Biochemist: What are we starting with, and how does it sit?

The target is a DUF982 domain-containing protein from an unclassified Mesorhizobium: MAGDLDTKRWKSYVRVELGGRDNRINIPSTRAAAECLLRSWPTEWGPRHKQAREACIAVLKGEQPPEFARQAFVEAAREAGILVVGVFPG

The starting binder is a nanobody: EVQLVESGGGVVQPGRSLRLSCAASGFTFSIYVMHWVRQAPGKGLEWIGNIFLETGIRYNPSLKSLVTISRDDSTNTLYLQMNSLRAEDTAIYYCARQDIAEPEKIYWGKGTLVTVSS

Predicted complex (target, then binder):
């Protein structure tokens, strides 16, 4: 079942700006969010960053739905000032 | 009890290939970042690469043509495939586990010795 791995995919992606106007990326899933938080974060880590890492783990363990991590990631991106606001089709 | 046990090391001739394994137990393997690191005699630690969850693989650029990292979450095993081995690849090879929530917390394996020699 090719779609079963997508249970951690989000209904709509979150777009973030990682270091300049041309370094915007779309985050489509809990796995991509966890990678971005750990590997690509352009600012110092605030309390929402920690909450987002914890939320990603809870989703990856199956303890929370994917939307739980998406919301926490949006709050971390907002805290860091990197959230690109708008409606982006999935 | 968290354990990481590397295996597959030994003496190998130059130009040959070798596959190392890292058997993990005592934790939920699939949600950790896993690394390979090596230490040649008289040298510091050299990062080989890591694998993030299932598909996020990064390599040390100087080693990228030599190595392939993979993981099998069904057997809790991390792998390092090394090709075209050279004498300078002689080292102790370690796997390491990095926590996603607390990424400064690194748990190291015991290491396995690889000697590339005629």
């Amino acid at each position: 079942m090719a779609g079963d791995l997508d249970t951690k995919r989000w209904k709509s992606y979150v777009r973030v700006e990682l270091g300049g106007r041309d370094n915007r990326i779309n985050i489509p899933s809990t796995r991509a969010a966890a990678e971005c938080l750990l590997r690509s974060w352009p600012t110092e880590w605030g309390p929402r960053h920690k909450q987002a890492r914890e939320a990603c783990i809870a989703v990856l363990k199956g303890e929370q739905p994917p939307e739980f991590a998406r919301q926490a990631f949006v709050e971390a991106a907002r805290e860091a000032g990197i959230l690109v606001v708008g409606v982006f089709p999935g | 009890e968290v354990q990481l046990v590397e295996s597959g090391g030994g003496v190998v001739q130059p130009g040959r290939s070798l596959r190392l394994s890292c058997a993990a137990s005592g934790f939920t393997f699939s949600i950790y970042v896993m690394h390979w690191v090596r230490q040649a005699p008289g040298k510091g630690l050299e990062w080989i690469g890591n694998i993030f969850l299932e598909t996020g693989i990064r390599y040390n650029p100087s080693l990228k043509s030599l190595v392939t990292i993979s993981r099998d979450d069904s057997t809790n095993t991390l792998y390092l495939q090394m090709n075209s081995l050279r004498a300078e690849d002689t080292a102790i090879y370690y796997c390491a586990r990095q926590d996603i929530a607390e990424p400064e917390k690194i748990y190291w394996g015991k290491g396995t010795l690889v000697t590339v020699s005629s």

Structural biologist: The structures and effects I describe are a model's predictions, plausible but untested by experiment. Numbering runs sequentially along each chain, not by an antibody scheme.

The nanobody sits on a mostly helical surface. In CDR2, F52 lies against target A34, E35, L38 and R39, L53 meets target R31, and N50, G56 and R58 gather around target R39. In CDR3, I100, A101 and P103 cover target L38, W45, R53, E54 and I57. CDR1 adds I31, against target I57, L60 and K61. This is our initial reference, and any design that improves on the reference replaces it.

Biochemist: What does R58D do?

Structural biologist: Binder R58 rests against target R39, putting two positive charges together. The substitution is predicted to diminish binding, and no reliable pose emerges. Aspartate would seem a natural partner for arginine, so the contacts don't explain this.

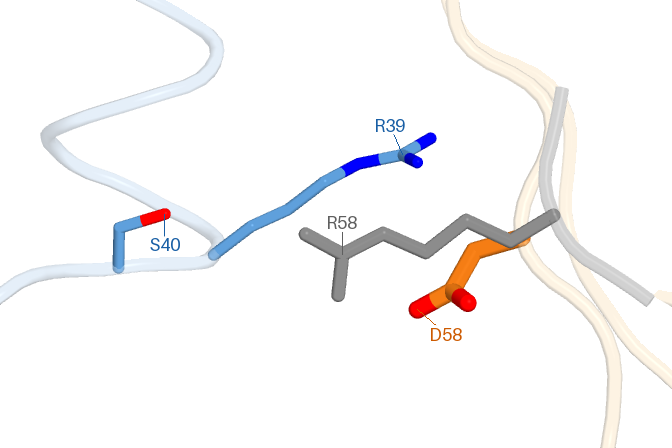
R58D beside target R39 and S40, with the old side chain gray, the new one orange and target residues blue. Each close-up shows one of several predicted models, with close polar atoms joined by dashes; the discussion ignores those that don't recur across predictions.

Biochemist: What about L53T, E54Y and I100M together?

Structural biologist: Binder L53 contacts target R31, binder E54 grazes target L5 and R31, and binder I100 lies on target L38 and I57. The combination is predicted to diminish binding. Its placement is uncertain, and no single substitution can take the blame.

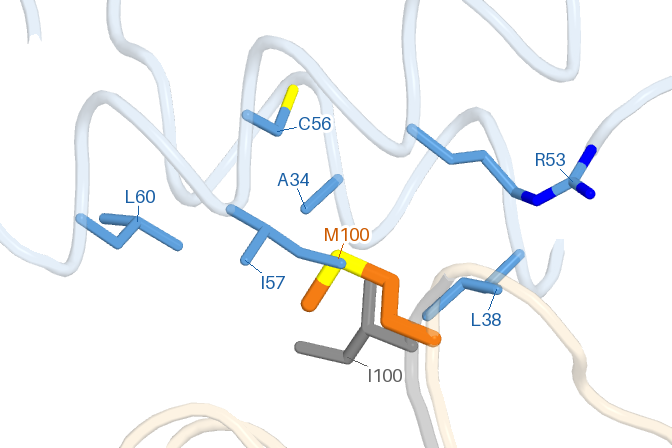
I100M among target A34, L38, R53, C56, I57 and L60.

Biochemist: And I100L alone?

Structural biologist: The isoleucine touches the target's hydrophobic L38 and I57. Leucine is predicted to diminish binding, leaving no dependable pose. The two are the same size but branch differently, so shape probably matters here.

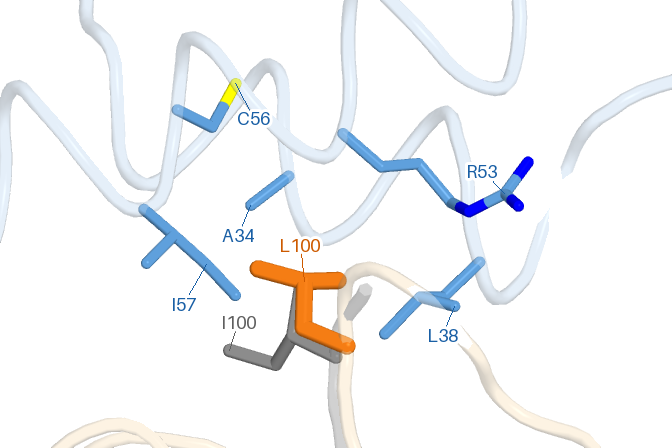
I100L with target A34, L38, R53, C56 and I57.

Biochemist: How does P103S fare?

Structural biologist: Binder P103 nestles against target L38 and the loop residue W45. With serine, binding is predicted to diminish. The geometry is unresolved, but serine may give up both nonpolar contact and the rigidity proline lends CDR3.

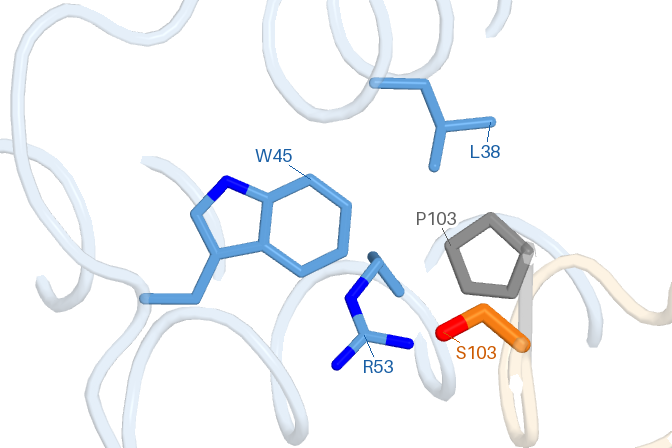
P103S near target L38, W45 and R53.

Biochemist: What happens with E54D?

Structural biologist: Binder E54 only brushes target L5 and R31. Predicted binding is about the same, so the reference stays. The aspartate settles against target R31 in a salt bridge, while binder G56 loses its backbone hydrogen bond to target R39. Gain and loss may cancel.

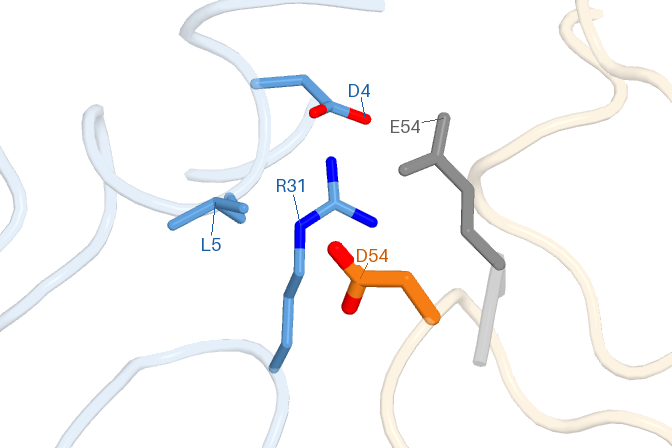
E54D beside target D4, L5 and R31.

Biochemist: And A101Y?

Structural biologist: Binder A101 touches target E54 and makes a backbone hydrogen bond to target R53. Tyrosine is predicted to diminish binding. No clear pose results, though a large ring may not fit where the backbone comes so close.

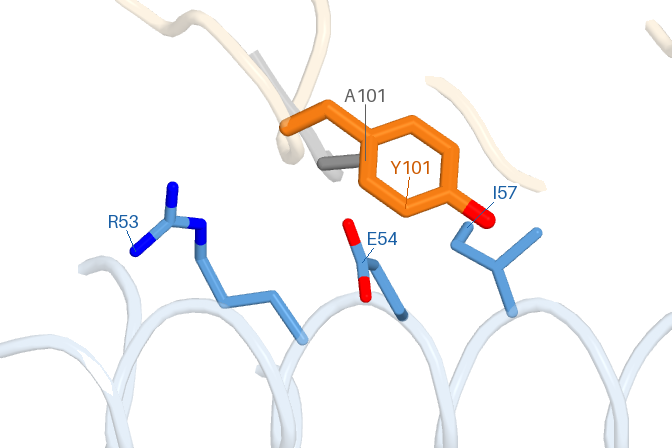
A101Y with target R53, E54 and I57.

Biochemist: What does G56N do?

Structural biologist: Binder G56 has that backbone hydrogen bond to target R39. Asparagine is predicted to diminish binding, and the design has no settled position. Perhaps space is tight, or the loop takes this side chain poorly.

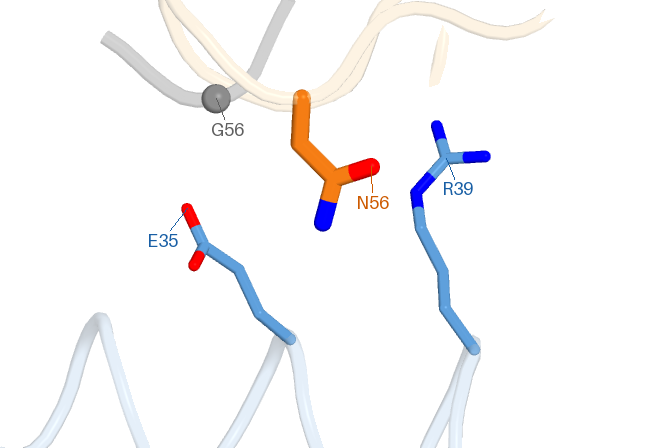
G56N near target E35 and R39.

Biochemist: Suppose F52H, G56H and P103M are combined?

Structural biologist: Binder F52 spans target A34, E35, L38 and R39, binder G56 bonds to target R39, and binder P103 meets target L38 and W45. Together these substitutions are predicted to diminish binding. There is no trustworthy pose, and their effects can't be separated.

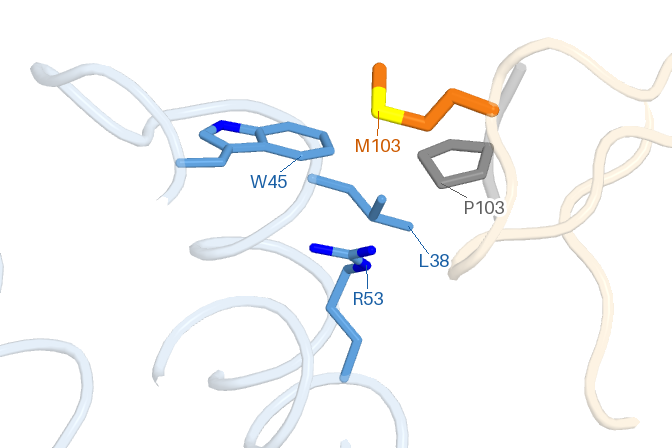
P103M, laid onto the earlier design's pose, with target L38, W45 and R53.

Biochemist: And R58Y with I100L and P103S?

Structural biologist: Binder R58 leans on target R39, while I100 and P103 cover target L38, W45 and I57. Binding is predicted to diminish, with the arrangement unclear. That agrees with I100L and P103S individually, and says little about R58Y.

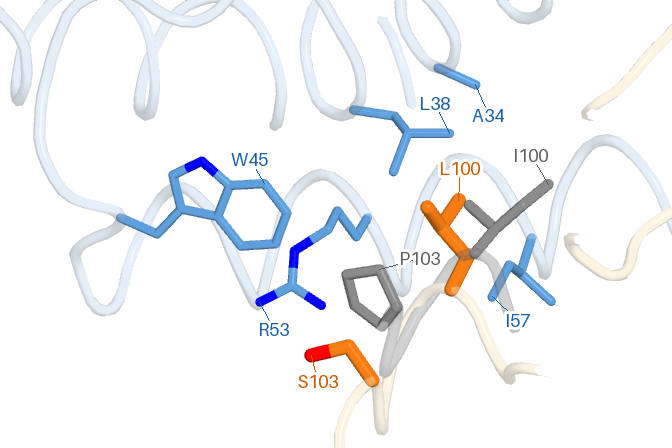
I100L and P103S among target A34, L38, W45, R53 and I57.

Biochemist: What about L53F?

Structural biologist: Binder L53 contacts just target R31. Phenylalanine is predicted to boost binding greatly, and this design becomes the reference. The ring keeps that contact and reaches target A34 and L60, while binder I100 gains a backbone hydrogen bond to target R53. The larger, flat side chain probably covers a hydrophobic patch that leucine leaves open.

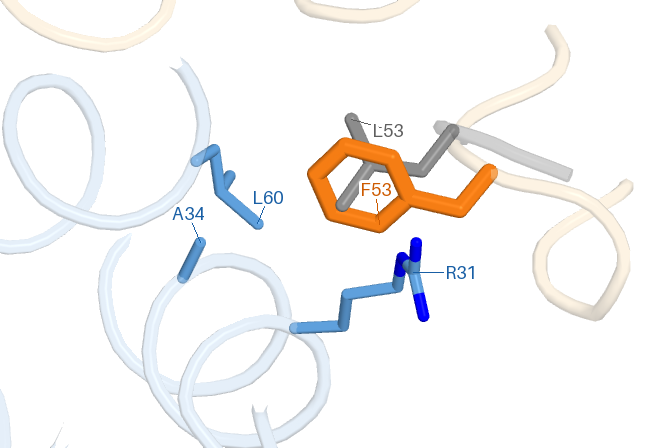
L53F with target R31, A34 and L60.

Biochemist: On that reference, what do I31V, F52Y and A101N do?

Structural biologist: Binder I31 now touches target I57 and K61, binder F52 meets target E35, L38 and R39, and binder A101 engages target R53 and E54. The set is predicted to diminish binding sharply. No convincing pose remains; lost nonpolar contact or poorly placed polar groups could contribute.

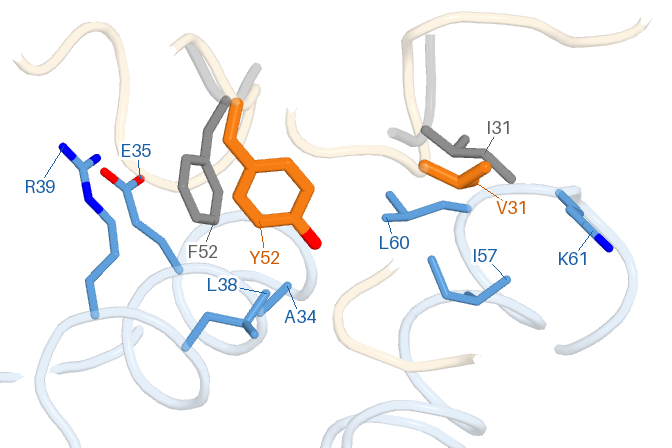
F52Y and I31V, laid onto the earlier design's pose, with target residues including E35, L38, R39, I57 and K61.

Biochemist: And F52D by itself?

Structural biologist: The binder's ring lies across target E35, L38 and R39. Aspartate is predicted to diminish binding severely. The pose is undetermined, but a short, charged group would likely cover target L38 poorly and repel target E35.

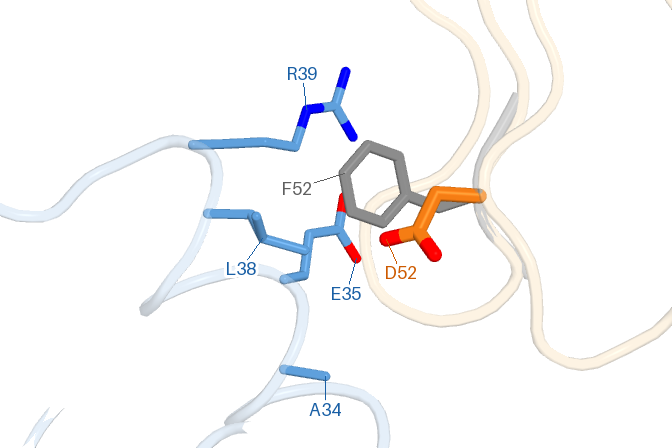
F52D, laid onto the earlier design's pose, with target A34, E35, L38 and R39.

Biochemist: How about T55H, G56E and I100W?

Structural biologist: Binder T55 has no lasting contact, and G56 here only skims target E35 and R39. Binder I100 touches target L38 and I57 and bonds to target R53. This design is predicted to diminish binding greatly.

Yet binder H55 grazes target R31, and binder E56 meets target E35 and forms a salt bridge with target R39. Binder W100 keeps the isoleucine's contacts and adds target A34, C56 and L60. Elsewhere, binder Y32 gains target I57 and binder F53 trades target L60 for E35, while binder A101 and P103 lose target E54 and L38, respectively. Tryptophan may crowd its neighbors out, though its effect isn't isolated.

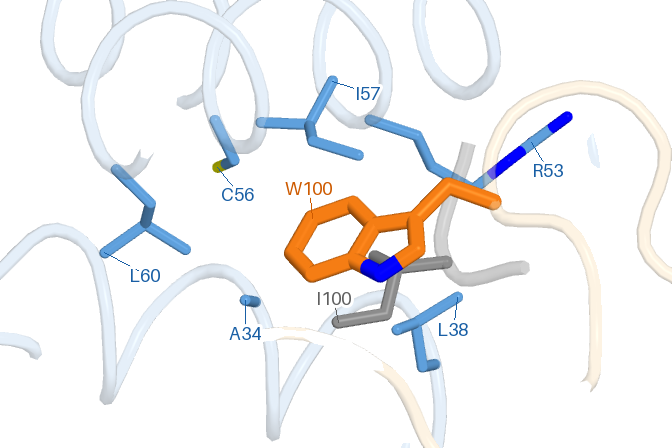
I100W among target A34, L38, R53, C56, I57 and L60.

Biochemist: What does I57Y do in the binder?

Structural biologist: That isoleucine hardly reaches target R39. Tyrosine is predicted to leave binding essentially unchanged and isn't kept. It stays just as peripheral, which may explain the tolerance, although binder I100 loses its bond to target R53.

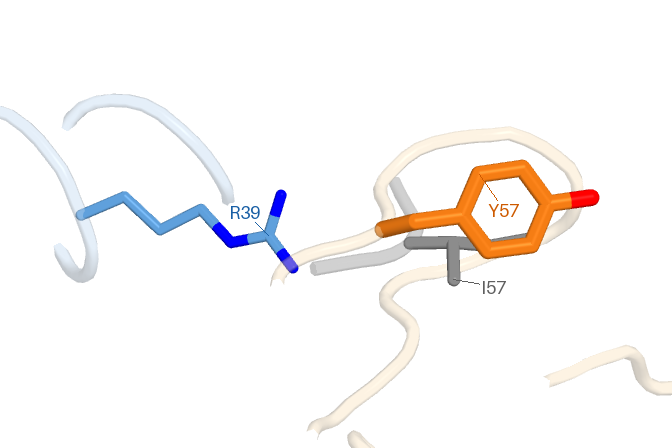
Binder I57Y near target R39.

Biochemist: And G56Q?

Structural biologist: The glycine lightly brushes target E35 and R39. Glutamine is predicted to diminish binding. It rests on target E35 and makes a backbone hydrogen bond to target R39, but binder I100's bond to target R53 disappears. Fitting a long side chain may shift the binder unfavorably.

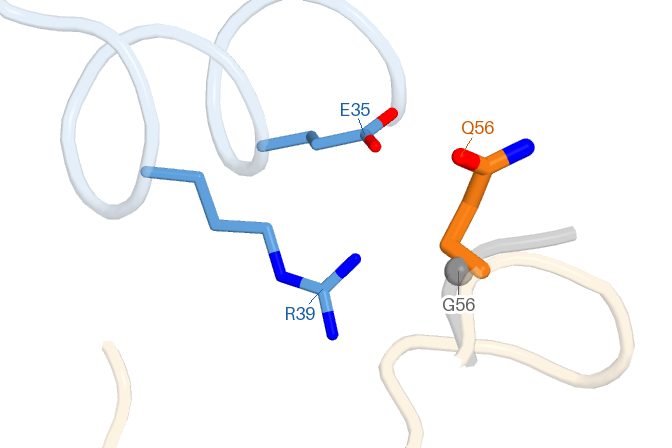
G56Q beside target E35 and R39.

Biochemist: What about F52E?

Structural biologist: Binder F52 still covers target E35, L38 and R39. With glutamate, binding is predicted to diminish steeply, and no credible pose appears. As with aspartate, the likely problem is negative charge against target L38 and E35.

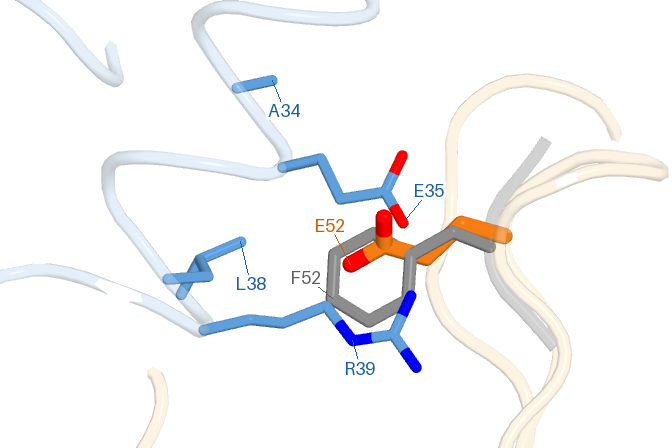
F52E, laid onto the earlier design's pose, with target A34, E35, L38 and R39.

Biochemist: And F52M?

Structural biologist: The ring's partners are again target E35, L38 and R39. Methionine is predicted to boost binding and joins F53 in the new reference. It retains those partners and adds target A34, while binder F53 gains target E35 and binder I100 loses its bond to target R53. A flexible, nonpolar chain probably fits better beside F53.

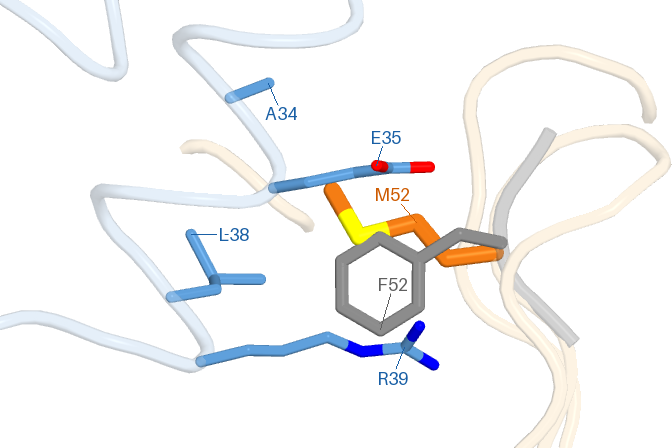
F52M with target A34, E35, L38 and R39.

Biochemist: What does R58Y do alone?

Structural biologist: Binder R58 lies against target R39 and hydrogen-bonds to its backbone, despite their like charges. Predicted binding holds about level, so the reference stands. Tyrosine keeps the contact without the bond, and binder I31 gains target L60. Relief from repulsion may offset the lost bond.

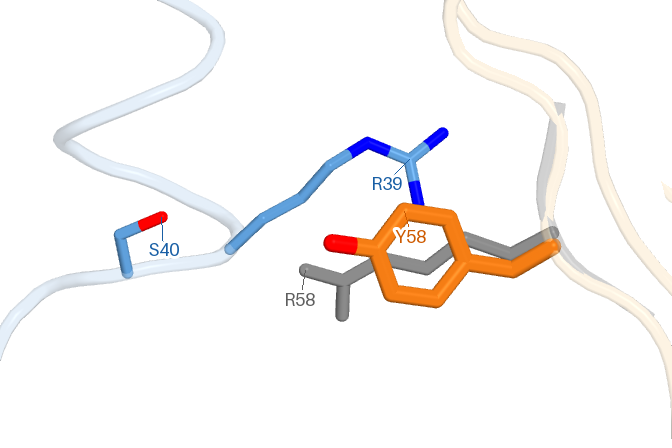
R58Y beside target R39 and S40.

Biochemist: What about G56S, R58D and I106F together?

Structural biologist: Binder G56 and R58 both hydrogen-bond with target R39, while binder I106 makes no consistent contact. The combination is predicted to boost binding and becomes the reference.

Binder S56 keeps the backbone bond to target R39, adds a further hydrogen bond to it and touches target E35. Binder D58 forms a salt bridge with target R39, binder I100 regains its bond to target R53, and F106 still has no steady partner. Serine and aspartate may hold the target's arginine jointly, but none of the three substitutions is isolated here. R58D alone is unfavorable in the starting design, so its effect seems to depend on context.

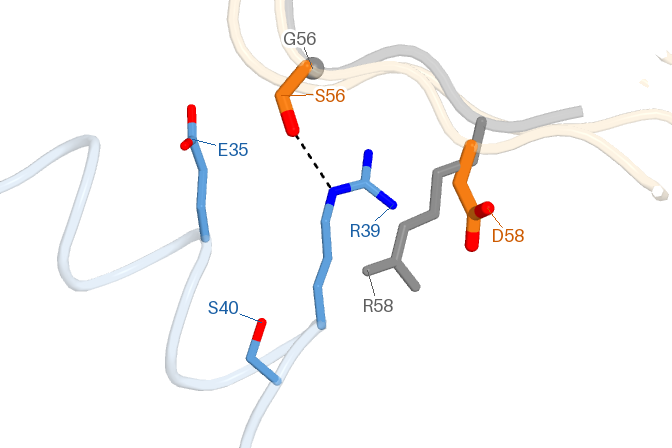
G56S and R58D with target E35, R39 and S40.

Biochemist: Which design comes out best overall?

Structural biologist: That one, carrying F52M, L53F, G56S, R58D and I106F. Together they are predicted to boost binding greatly over the start, with a confidently modelled interface.

Its sequence is: EVQLVESGGGVVQPGRSLRLSCAASGFTFSIYVMHWVRQAPGKGLEWIGNIMFETSIDYNPSLKSLVTISRDDSTNTLYLQMNSLRAEDTAIYYCARQDIAEPEKFYWGKGTLVTVSS

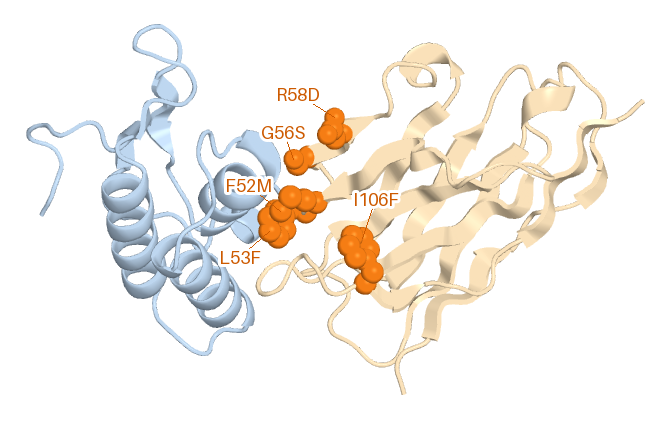
The whole final complex, target pale blue and binder pale orange, with side chains that differ from the start as orange spheres.

Biochemist: So what does this target want from a binder?

Structural biologist: The predictions favor nonpolar cover for target A34, L38, I57 and L60. On the binder, that means an aromatic ring at 53, flexible methionine at 52 and isoleucine at 100, with I31 alongside. They also favor keeping binder A101 small, close to target R53, and binder P103 against target W45. Around target R39, they prefer compact polar partners, with binder N50, S56 and D58 as a set.

They disfavor acids at binder position 52, side chains larger than serine at 56, tyrosine at 101 and serine at 103. Even leucine at 100 is unfavorable, and extra contacts may not pay if they displace others.